Interviewer: The target is the DOT1 domain-containing protein from Saprolegniaceae; the sequence may be one domain of it.
Target sequence: MDFHPARLYRNSAPEATVAERLRAAFLEGDYEHLQTLLDEATATTTLCCVNPTSALLALVVDALRDLPRPGTVLSIGSGSGLLEFLLDARLGDDGLDVHGVDIAPINAFAPFFDVVQEDLRPSLQGVTVLLAVYLRRPSLLLTYLNWFPHVHKLVLIGPKNEDPIADATTAAGVGAWGALEVRVMNHTALAPWDMLQVWARHTT
Starting nanobody, numbered sequentially along the chain shown: EVQLVESGGGLVQAGGSLRLSCAASGSLSSFKRVGWYRQAPGKQRVVVASINTRGIILYSNSVKGRFTISRDNAKNTVYLQMNSLKPEDTAVYYCWLLSRSGKIYWGQGTQVTVSS

Predicted complex (target, then binder):
Amino acid sequence: MDFHPARLYRNSAPEATVAERLRAAFLEGDYEHLQTLLDEATATTTLCCVNPTSALLALVVDALRDLPRPGTVLSIGSGSGLLEFLLDARLGDDGLDVHGVDIAPINAFAPFFDVVQEDLRPSLQGVTVLLAVYLRRPSLLLTYLNWFPHVHKLVLIGPKNEDPIADATTAAGVGAWGALEVRVMNHTALAPWDMLQVWARHTT
Amino acid sequence: EVQLVESGGGLVQAGGSLRLSCAASGSLSSFKRVGWYRQAPGKQRVVVASINTRGIILYSNSVKGRFTISRDNAKNTVYLQMNSLKPEDTAVYYCWLLSRSGKIYWGQGTQVTVSS
């Protein structure tokens, strides 16, 4: 039996995926290592529709700068919870807390995640921001804006060509609620096909 | 460095109750979130419950209505009251803290075994 140690060693011990390395870093309790792995990645992982790099998180945090504290950022369709966990950690003691909801029980990272039914209001108080990343059902924006009347800002991240505000009913409802404050496209923190939008509630 | 010591695990019959405690060496008010994870044999460590500094609580769907998380900031202790225990609740339970600077601290774990 001819055995080439380096060759056989590589063949018998498959490399850890990005997702496996991210989970290991999370279990080691090292947010900074987790963030470093994401900042060094050149593509999105299977764990998140966007790459939650330090640069992307900075764009989101900047959108939240002028909001009253304390408050809750409610992420709709949070999935694995990776983005929500990193955002919550980066916010630190800012006075904004992150909470995620999804209809699927696939959360792996965030200890502040709830699995919900589409027609049942989440039991939360103090929601001042809605965050939606790759939202597939535009009507959920209007539902959540109605359920959480103290929301001051809506933050949307997703593909330019699948903008939930392009839906006519959703555009009318969001436009009655607030106005576009910021649109970011072609930014190095975003994939070339993504945009970030910030909508702010009309002042009264 | 923060140290976490869990207690209250053990063997219990299905339908029974246990109360887990986690004593922290530092002030709980200095942590953004505190909570419990569990790891069943051959499975990934998953969230059970958490509570933040504003008193916002989350429970996993599998434990809602049966488990209650609480904290006592004066004693620097987090509790998990576990009622109506099922064999599926058998796991190592880990206390967990998230600091305001984003560091994560894990306890060593305490075994909970629910016999049928």
């Amino acid at each position: 039996m001819d055995f080439h140690p380096a060759r056989l060693y590589r063949n018998s011990a498959p490399e850890a995926t990005v997702a496996e390395r991210l989970r290991a870093a999370f279990l080691e309790g090292d947010y900074e290592h987790l963030q470093t792995l994401l900042d060094e990645a050149t593509a999105t992982t299977t764990l998140c529709c966007v790459n939650p790099t330090s640069a992307l998180l900075a764009l989101v945090v900047d959108a939240l700068r002028d909001l009253p504290r304390p408050g809750t950022v409610l992420s709709i369709g949070s999935g694995s919870g990776l983005l929500e966990f990193l955002l919550d950690a980066r916010l630190g003691d800012d006075g904004l807390d992150v909470h995620g909801v999804d209809i699927a029980p696939i959360n792996a990272f965030a200890p502040f995640f709830d699995v919900v039914q589409e027609d049942l209001r989440p039991s939360l108080q103090g929601v001042t921001v809605l965050l939606a990343v790759y939202l597939r059902r535009p009507s959920l924006l209007l539902t959540y804006l109605n359920w959480f009347p103290h929301v001051h800002k809506l933050v949307l991240i997703g593909p330019k060509n699948e903008d939930p505000i392009a839906d006519a009913t959703t555009a009318a409802g969001v436009g009655a609620w607030g106005a576009l404050e910021v649109r970011v496209m072609n930014h190095t923190a975003l994939a070339p096909w993504d945009m970030l939008q910030v909508w702010a509630r009309h002042t009264t | 460095e923060v140290q976490l010591v869990e207690s209250g695990g053990g063997l219990v019959q299905a339908g029974g109750s246990l109360r887990l405690s986690c004593a922290a060496s530092g002030s709980l008010s200095s942590f953004k979130r505190v909570g419990w994870y569990r790891q069943a044999p051959g499975k990934q460590r998953v969230v059970v419950a958490s509570i933040n500094t504003r008193g916002i609580i989350l429970y996993s769907n599998s434990v809602k209505g049966r488990f209650t998380i609480s904290r006592d900031n004066a004693k620097n202790t987090v509790y998990l009251q576990m009622n109506s225990l099922k064999p599926e609740d058998t796991a190592v339970y880990y206390c967990w803290l998230l600091s305001r600077s984003g560091k994560i601290y894990w306890g060593q774990g305490t075994q909970v075994t629910v016999s049928s």
The structures are computed models, and whether each change helps or hurts binding is likewise a computed prediction, with no measurement to confirm it. The first mutant is W96R. What does W96 do, and how would you tag the change?

Designer: W96 sits in CDR3 and packs against the target's P111. My tag is worse, by a wide margin, in the prediction. The model finds no dependable placement for R96, so no replacement contact can be read. The likely reason is that a charged, flexible chain is a poor substitute for a broad aromatic one against a greasy proline. The parent sequence stays as it is.

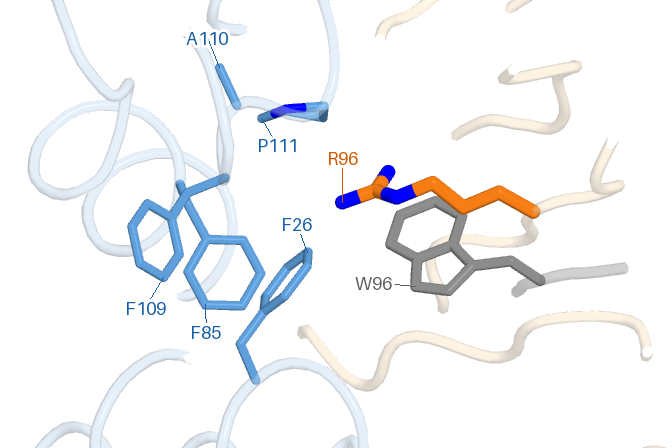
W96R in close-up, with the old side chain in gray, the new one in orange and the target's F26, F85, F109, A110 and P111 in blue. Throughout, dashed lines are the polar contacts of just the one model drawn; only those that persist from model to model count as bonds in the text.

Interviewer: Next is the double mutant K32N/R54E. How does it bind compared with the parent sequence?

Designer: K32, in CDR1, forms a salt bridge with the target's D88, packs on it, and hydrogen-bonds to the backbone of D88 and G92. R54, in CDR2, packs on P70, forms a salt bridge with D97, and hydrogen-bonds to T72 and the backbone of G71. The mutant is predicted to bind far more weakly than the parent sequence, which is kept. Neither new side chain is placed reliably. Together the substitutions remove two positive charges and add a negative one near target acids, which probably hurts, though the pair can't tell us which matters more.

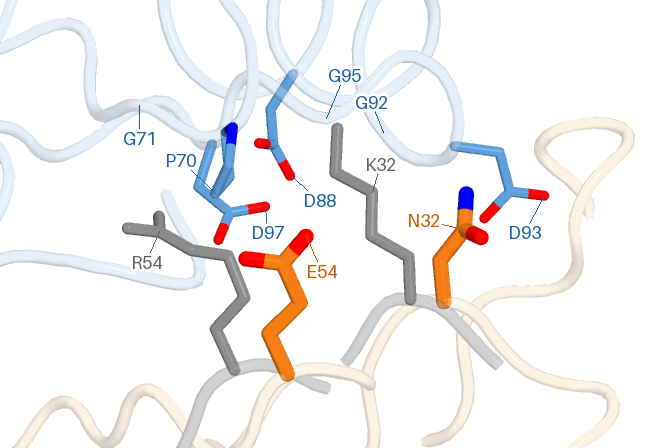
K32N and R54E in close-up, with the target's P70, G71, D88, G92, D93, G95 and D97.

Interviewer: Now R100H/I104A, both in CDR3. Would this mutant outcompete the parent sequence?

Designer: R100 packs on the target's D93, while I104 reaches into a greasy patch made by F26, G29 and F85. Plausibly it would not win; the prediction has the two evenly matched, so the parent sequence remains. H100 still packs on D93. A104 keeps only a faint touch on G29, as expected of so small a side chain, and the binder's L58 no longer packs on D114. In exchange, the binder's L98 now packs on F85, which may offset some of the loss.

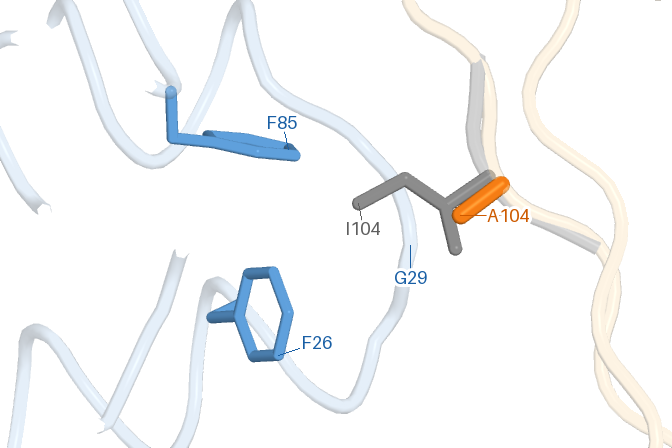
I104A in close-up, with the target's F26, G29 and F85.

Interviewer: R54 comes up again, alone this time, as R54L. How do you rate the substitution?

Designer: As before, R54 packs on P70, pairs with D97 and hydrogen-bonds to T72 and the backbone of G71. R54L is neutral, most likely, going by the prediction, and it is not carried forward. L54 only grazes T72 and D97, since it has no charge or polar group to offer them. Elsewhere, the binder's N52 gains a hydrogen bond to H99 and I56 packs on L124. Those gains may compensate.

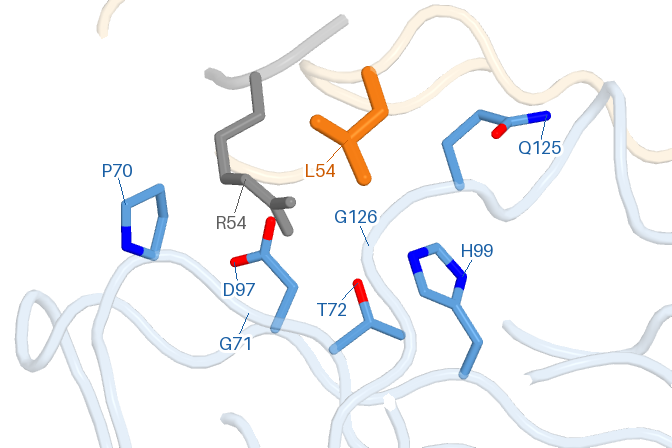
R54L in close-up, with the target's P70, G71, T72, D97, H99, Q125 and G126.

Interviewer: The next mutant has four substitutions: N52E/L58A/L98G/R100Q. Has binding improved over the parent sequence?

Designer: In CDR2, N52 hydrogen-bonds to the target's D97, and L58 packs on H99, P111, F112, F113 and D114. In CDR3, L98 lies close to D88 without a firm contact, and R100 packs on D93. No, predicted binding has declined, and the parent sequence stands. None of the four new side chains has a trustworthy position. An acid at 52 would face D97, and alanine at 58 offers much less greasy surface; either could contribute, but the four can't be separated.

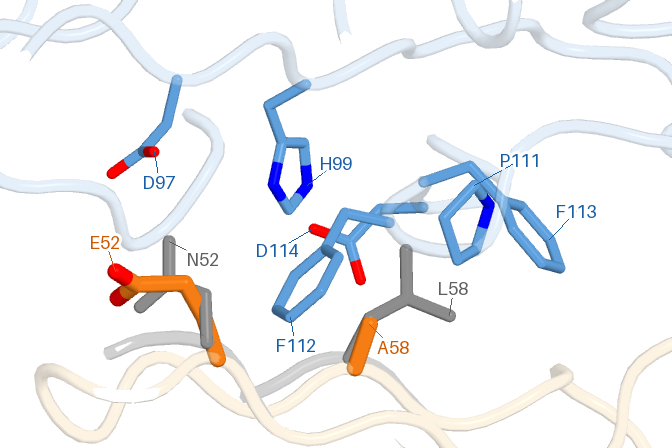
L58A and N52E in close-up, with the target's D97, H99, P111, F112, F113 and D114.

Interviewer: Then a single substitution in CDR3, G102Q. Any binding penalty?

Designer: G102 has no side chain to speak of and makes only slight contact with the target's Y31 and A89. As for a penalty, none; the substitution is a predicted bonus. Q102 packs on Y31, F85 and A89, and hydrogen-bonds to D88 and to the backbone of F85. The binder also shifts on the target, and R54 loses its hydrogen bond to T72. The gain probably comes from a longer, polar side chain that can both pack and hydrogen-bond. G102Q is carried forward into a new parent sequence.

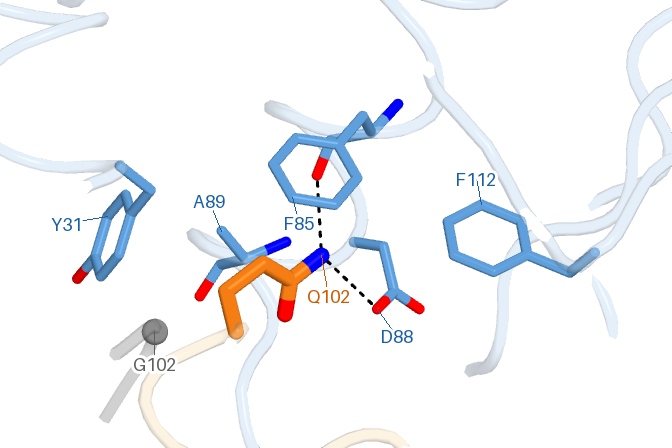
G102Q in close-up, with the target's Y31, F85, D88, A89 and F112.

Interviewer: On that parent, the mutant R33Q/S50R/R54L/L98H. What tag does it get?

Designer: R33, in CDR1, forms a salt bridge with the target's D88, hydrogen-bonds to the backbone of V98 and packs on F112. In CDR2, S50 lies near H99 with little real contact, and R54 packs on P70. L98, in CDR3, packs on F112. Worse, and by a lot, according to the prediction; the parent is unchanged. The model can't place any of the four replacements with confidence. Losing R33's positive charge opposite D88 is a plausible cause, but the other substitutions could share the blame.

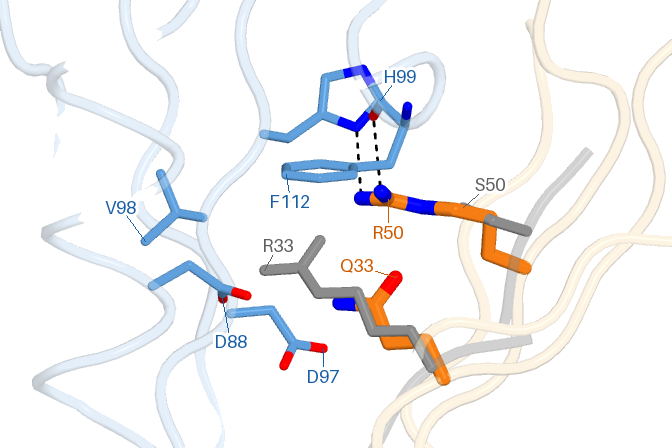
R33Q and S50R in close-up, with the target's D88, D97, V98, H99 and F112.

Interviewer: S50 returns with a different partner in S50Y/R100T. How does this mutant bind relative to the parent sequence?

Designer: S50 still has only that weak contact with the target's H99, while R100 packs on D93 and forms a salt bridge with it. The mutant is predicted to bind more tightly than the parent sequence, so both substitutions are kept. Y50 hydrogen-bonds to H99 and packs on H99 and F112, whereas T100 holds no lasting contact. A likely explanation is that tyrosine brings an aromatic ring and a polar group to a spot where serine did little. The pair doesn't prove that, but it does suggest the R100 salt bridge is dispensable here.

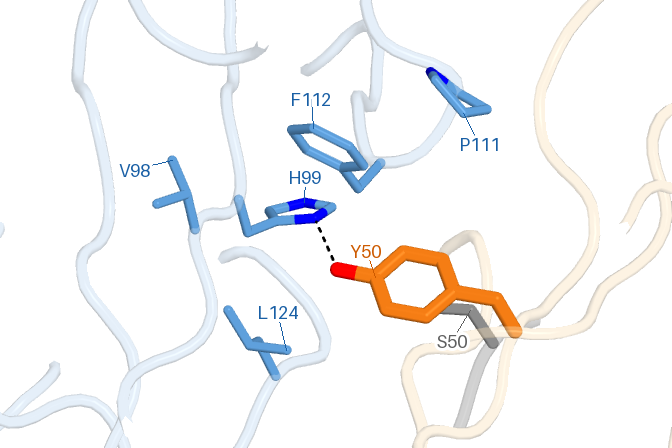
S50Y in close-up, with the target's V98, H99, P111, F112 and L124.

Interviewer: Next, K32R/L58S. Would it outcompete the new parent sequence?

Designer: K32 forms a salt bridge with the target's D88 and hydrogen-bonds to its backbone. L58 packs on H99 and L124. No, plausibly it would lose, and by a wide margin in the prediction; the parent stays. R32 actually keeps both D88 interactions and adds a salt bridge with D93 and packing on D88 and G92. S58, though, scarcely meets H99 and L124. The binder's R33 stops packing on D97, while R54 gains a hydrogen bond to the backbone of G95. Loss of greasy surface at 58 is the likelier culprit, but the pair leaves that unproven.

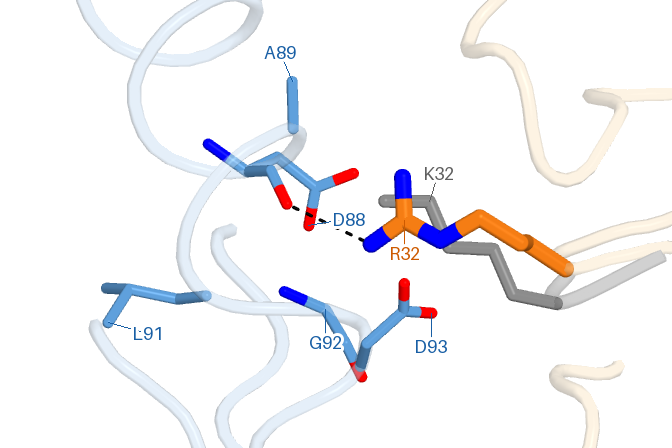
K32R in close-up, with the target's D88, A89, L91, G92 and D93.

Interviewer: Four at once again: R54H/Y59S in CDR2 and K103S/I104M in CDR3. How do you rate them?

Designer: R54 packs on the target's P70 and G95 and forms a salt bridge with D93. Y59 sits beside S123 without much contact. K103 packs on G29, and I104 on F26, F85 and P111. The set is beneficial, most likely, in the prediction, and all four are carried forward. H54 keeps only the P70 contact, S59 forms a backbone-to-backbone hydrogen bond with S123, S103 hardly meets Y31, and M104 packs on F26 and P111. The binder's unchanged I56 now packs on P70, G71 and Q125. That extra packing may help, but no single substitution can claim the credit.

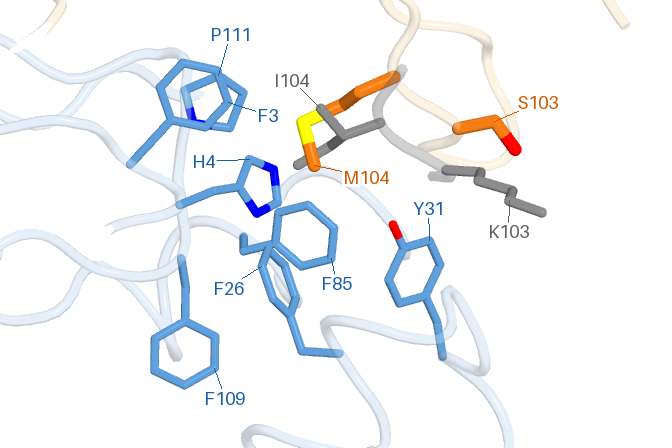
I104M and K103S in close-up, with the target's F3, H4, F26, Y31, F85, F109 and P111.

Interviewer: From there, Y50S/L58S. Has binding improved?

Designer: Y50 hydrogen-bonds to the target's H99 and packs on H99 and F112; L58 packs on H99 and L124. No, predicted binding has declined, and the parent sequence is retained. The binder shifts. S50 packs on P111 and F112 and hydrogen-bonds to the backbone of P111, while S58 packs on F112 and hydrogen-bonds to the backbone of F113. K32 trades its hydrogen bond to the backbone of D88 for one to the backbone of the target's L96, and packs on D88 and G92. Y37, in the framework, loses its contacts with P111. Two small serines probably can't replace the greasy surface of tyrosine and leucine.

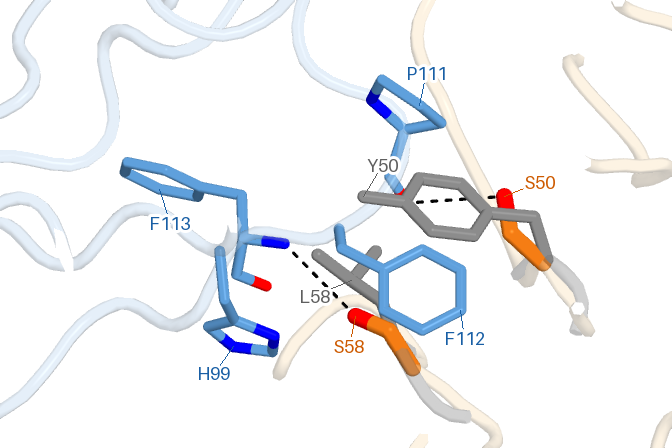
Y50S and L58S in close-up, with the parent binder laid onto the new pose and the target's H99, P111, F112 and F113.

Interviewer: Y50S again, now with I56L. Any binding penalty?

Designer: Y50 has the same H99 and F112 contacts, and I56, also in CDR2, packs on the target's P70, G71 and Q125. Yes, a large predicted penalty, so neither substitution is kept. The model is unsure where S50 and L56 go. Loss of the aromatic ring at 50 is a reasonable suspect, since leucine is as greasy as isoleucine, but I56L isn't tested alone.

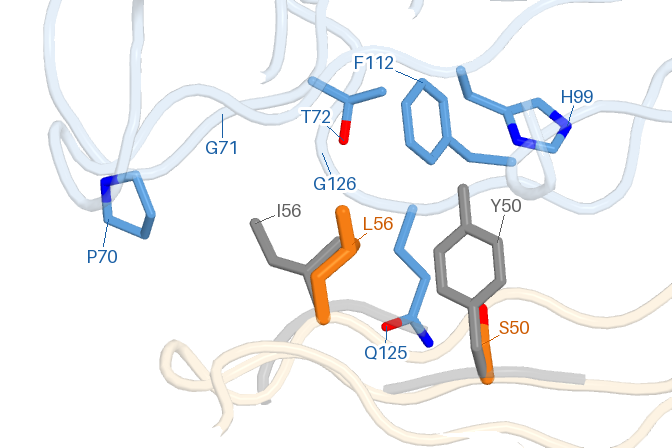
I56L and Y50S in close-up, with the mutant laid onto the parent's pose and the target's P70, G71, T72, H99, F112, Q125 and G126.

Interviewer: A single substitution, M104I, puts back the starting residue at 104. Your tag?

Designer: M104 packs on the target's F26 and P111. Worse, by a large margin, in the prediction, and methionine stays. The contacts don't explain it: I104 packs on F26 and P111 and picks up F85 as well. The binder's K64 does come close to the target's R121, a like-charge approach that is unfavorable, but I wouldn't rest so large a drop on that.

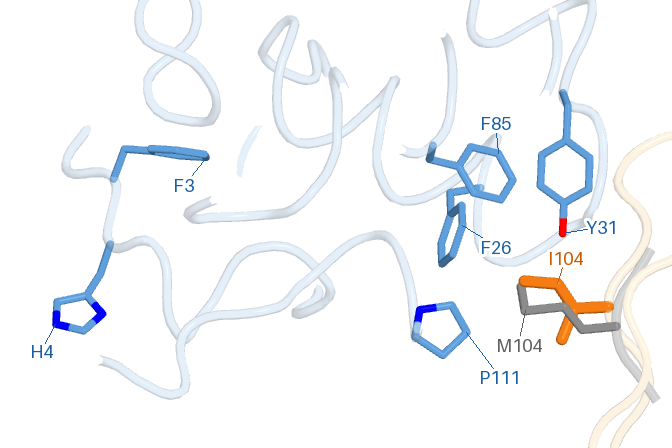
M104I in close-up, with the target's F3, H4, F26, Y31, F85 and P111.

Interviewer: Now I56V/L58T/S59Y/W96Y. How does it bind compared with the parent sequence?

Designer: I56 packs on the target's P70, G71 and Q125, L58 on H99 and L124, and W96 on P111, while S59 shares a backbone-to-backbone hydrogen bond with S123. The mutant is predicted to bind far more weakly, and the parent sequence holds. V56 merely brushes P70 and Q125, T58 keeps L124 but not H99, and Y59 loses the S123 hydrogen bond. Y96 still packs on P111. Nearby, I57 loses its backbone hydrogen bonds with Q125, though N52 packs on D97 and N61 on P122. Trimmed greasy side chains in CDR2 are a likely factor, not an isolated one.

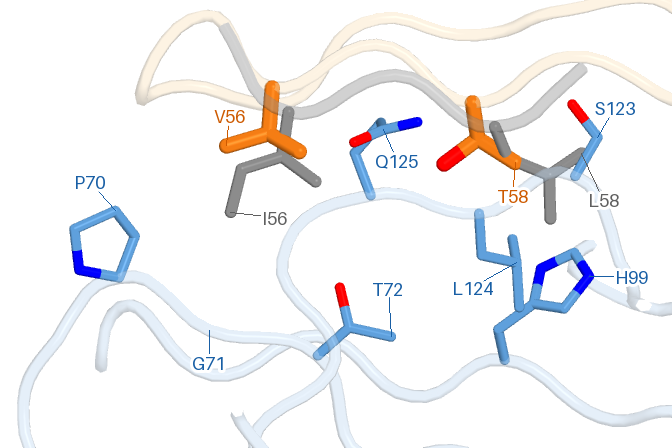
I56V and L58T in close-up, with the target's P70, G71, T72, H99, S123, L124 and Q125.

Interviewer: And L98I, in CDR3. Would it outcompete the parent sequence?

Designer: L98 packs on the target's F112. Plausibly not; the two look evenly matched in the prediction, and leucine is kept. I98 packs on F112 too, as a greasy side chain of the same size should. K32 also gains packing and a salt bridge with D97, and T100 packs on G92, yet no predicted advantage follows.

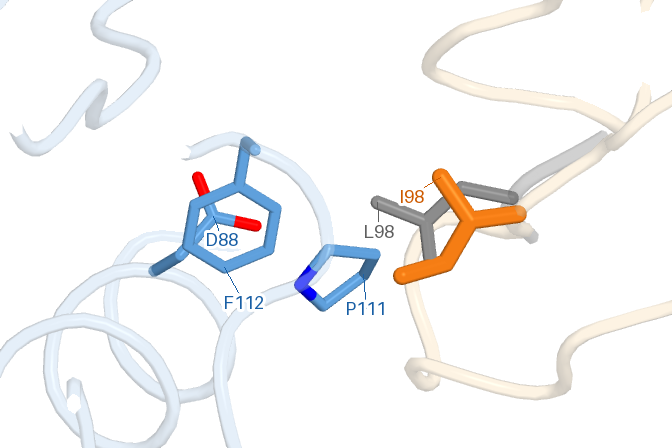
L98I in close-up, with the target's D88, P111 and F112.

Interviewer: Which design stands as the overall best?

Designer: The parent sequence that came out of R54H/Y59S/K103S/I104M, which also carries G102Q and S50Y/R100T. It is predicted to bind far better than the starting nanobody.
Best design: EVQLVESGGGLVQAGGSLRLSCAASGSLSSFKRVGWYRQAPGKQRVVVAYINTHGIILSSNSVKGRFTISRDNAKNTVYLQMNSLKPEDTAVYYCWLLSTSQSMYWGQGTQVTVSS

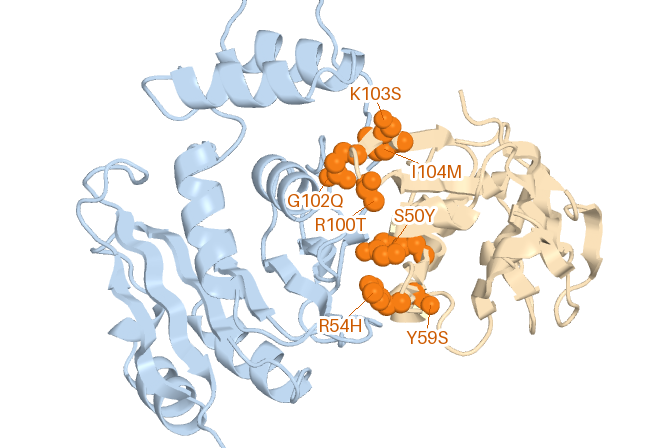
The whole complex, with the target in pale blue, the binder in pale orange and the side chains that differ from the start as orange spheres.

Interviewer: So what does this target want from a binder?

Designer: The predictions favor a greasy, partly aromatic core with polar and positive groups around it. At 96, keep tryptophan against P111: arginine alone is costly, and tyrosine appears only in a losing group. At 98, leucine and isoleucine serve equally well against F112. At 58, leucine looks valuable, since alanine, serine and threonine all sit in losing mutants, though never alone. Isoleucine at 56 has similar, equally unisolated support.

Tyrosine at 50 suits H99 and F112, with the caution that it always changes alongside something else. The clearest single gain is glutamine at 102, which reaches Y31, F85, D88 and A89. Methionine at 104 is favored in the best design, for reasons the contacts don't show.

Positive charge at 32 and 33 faces D88, and the predictions favor keeping K32 and R33. Positions 54 and 100 are more forgiving: neither arginine is needed in the best design. What to avoid is acid near D88, D93 and D97, as N52E and R54E both fall in losing mutants, and small or polar replacements for the greasy side chains that meet H99, P111 and F112.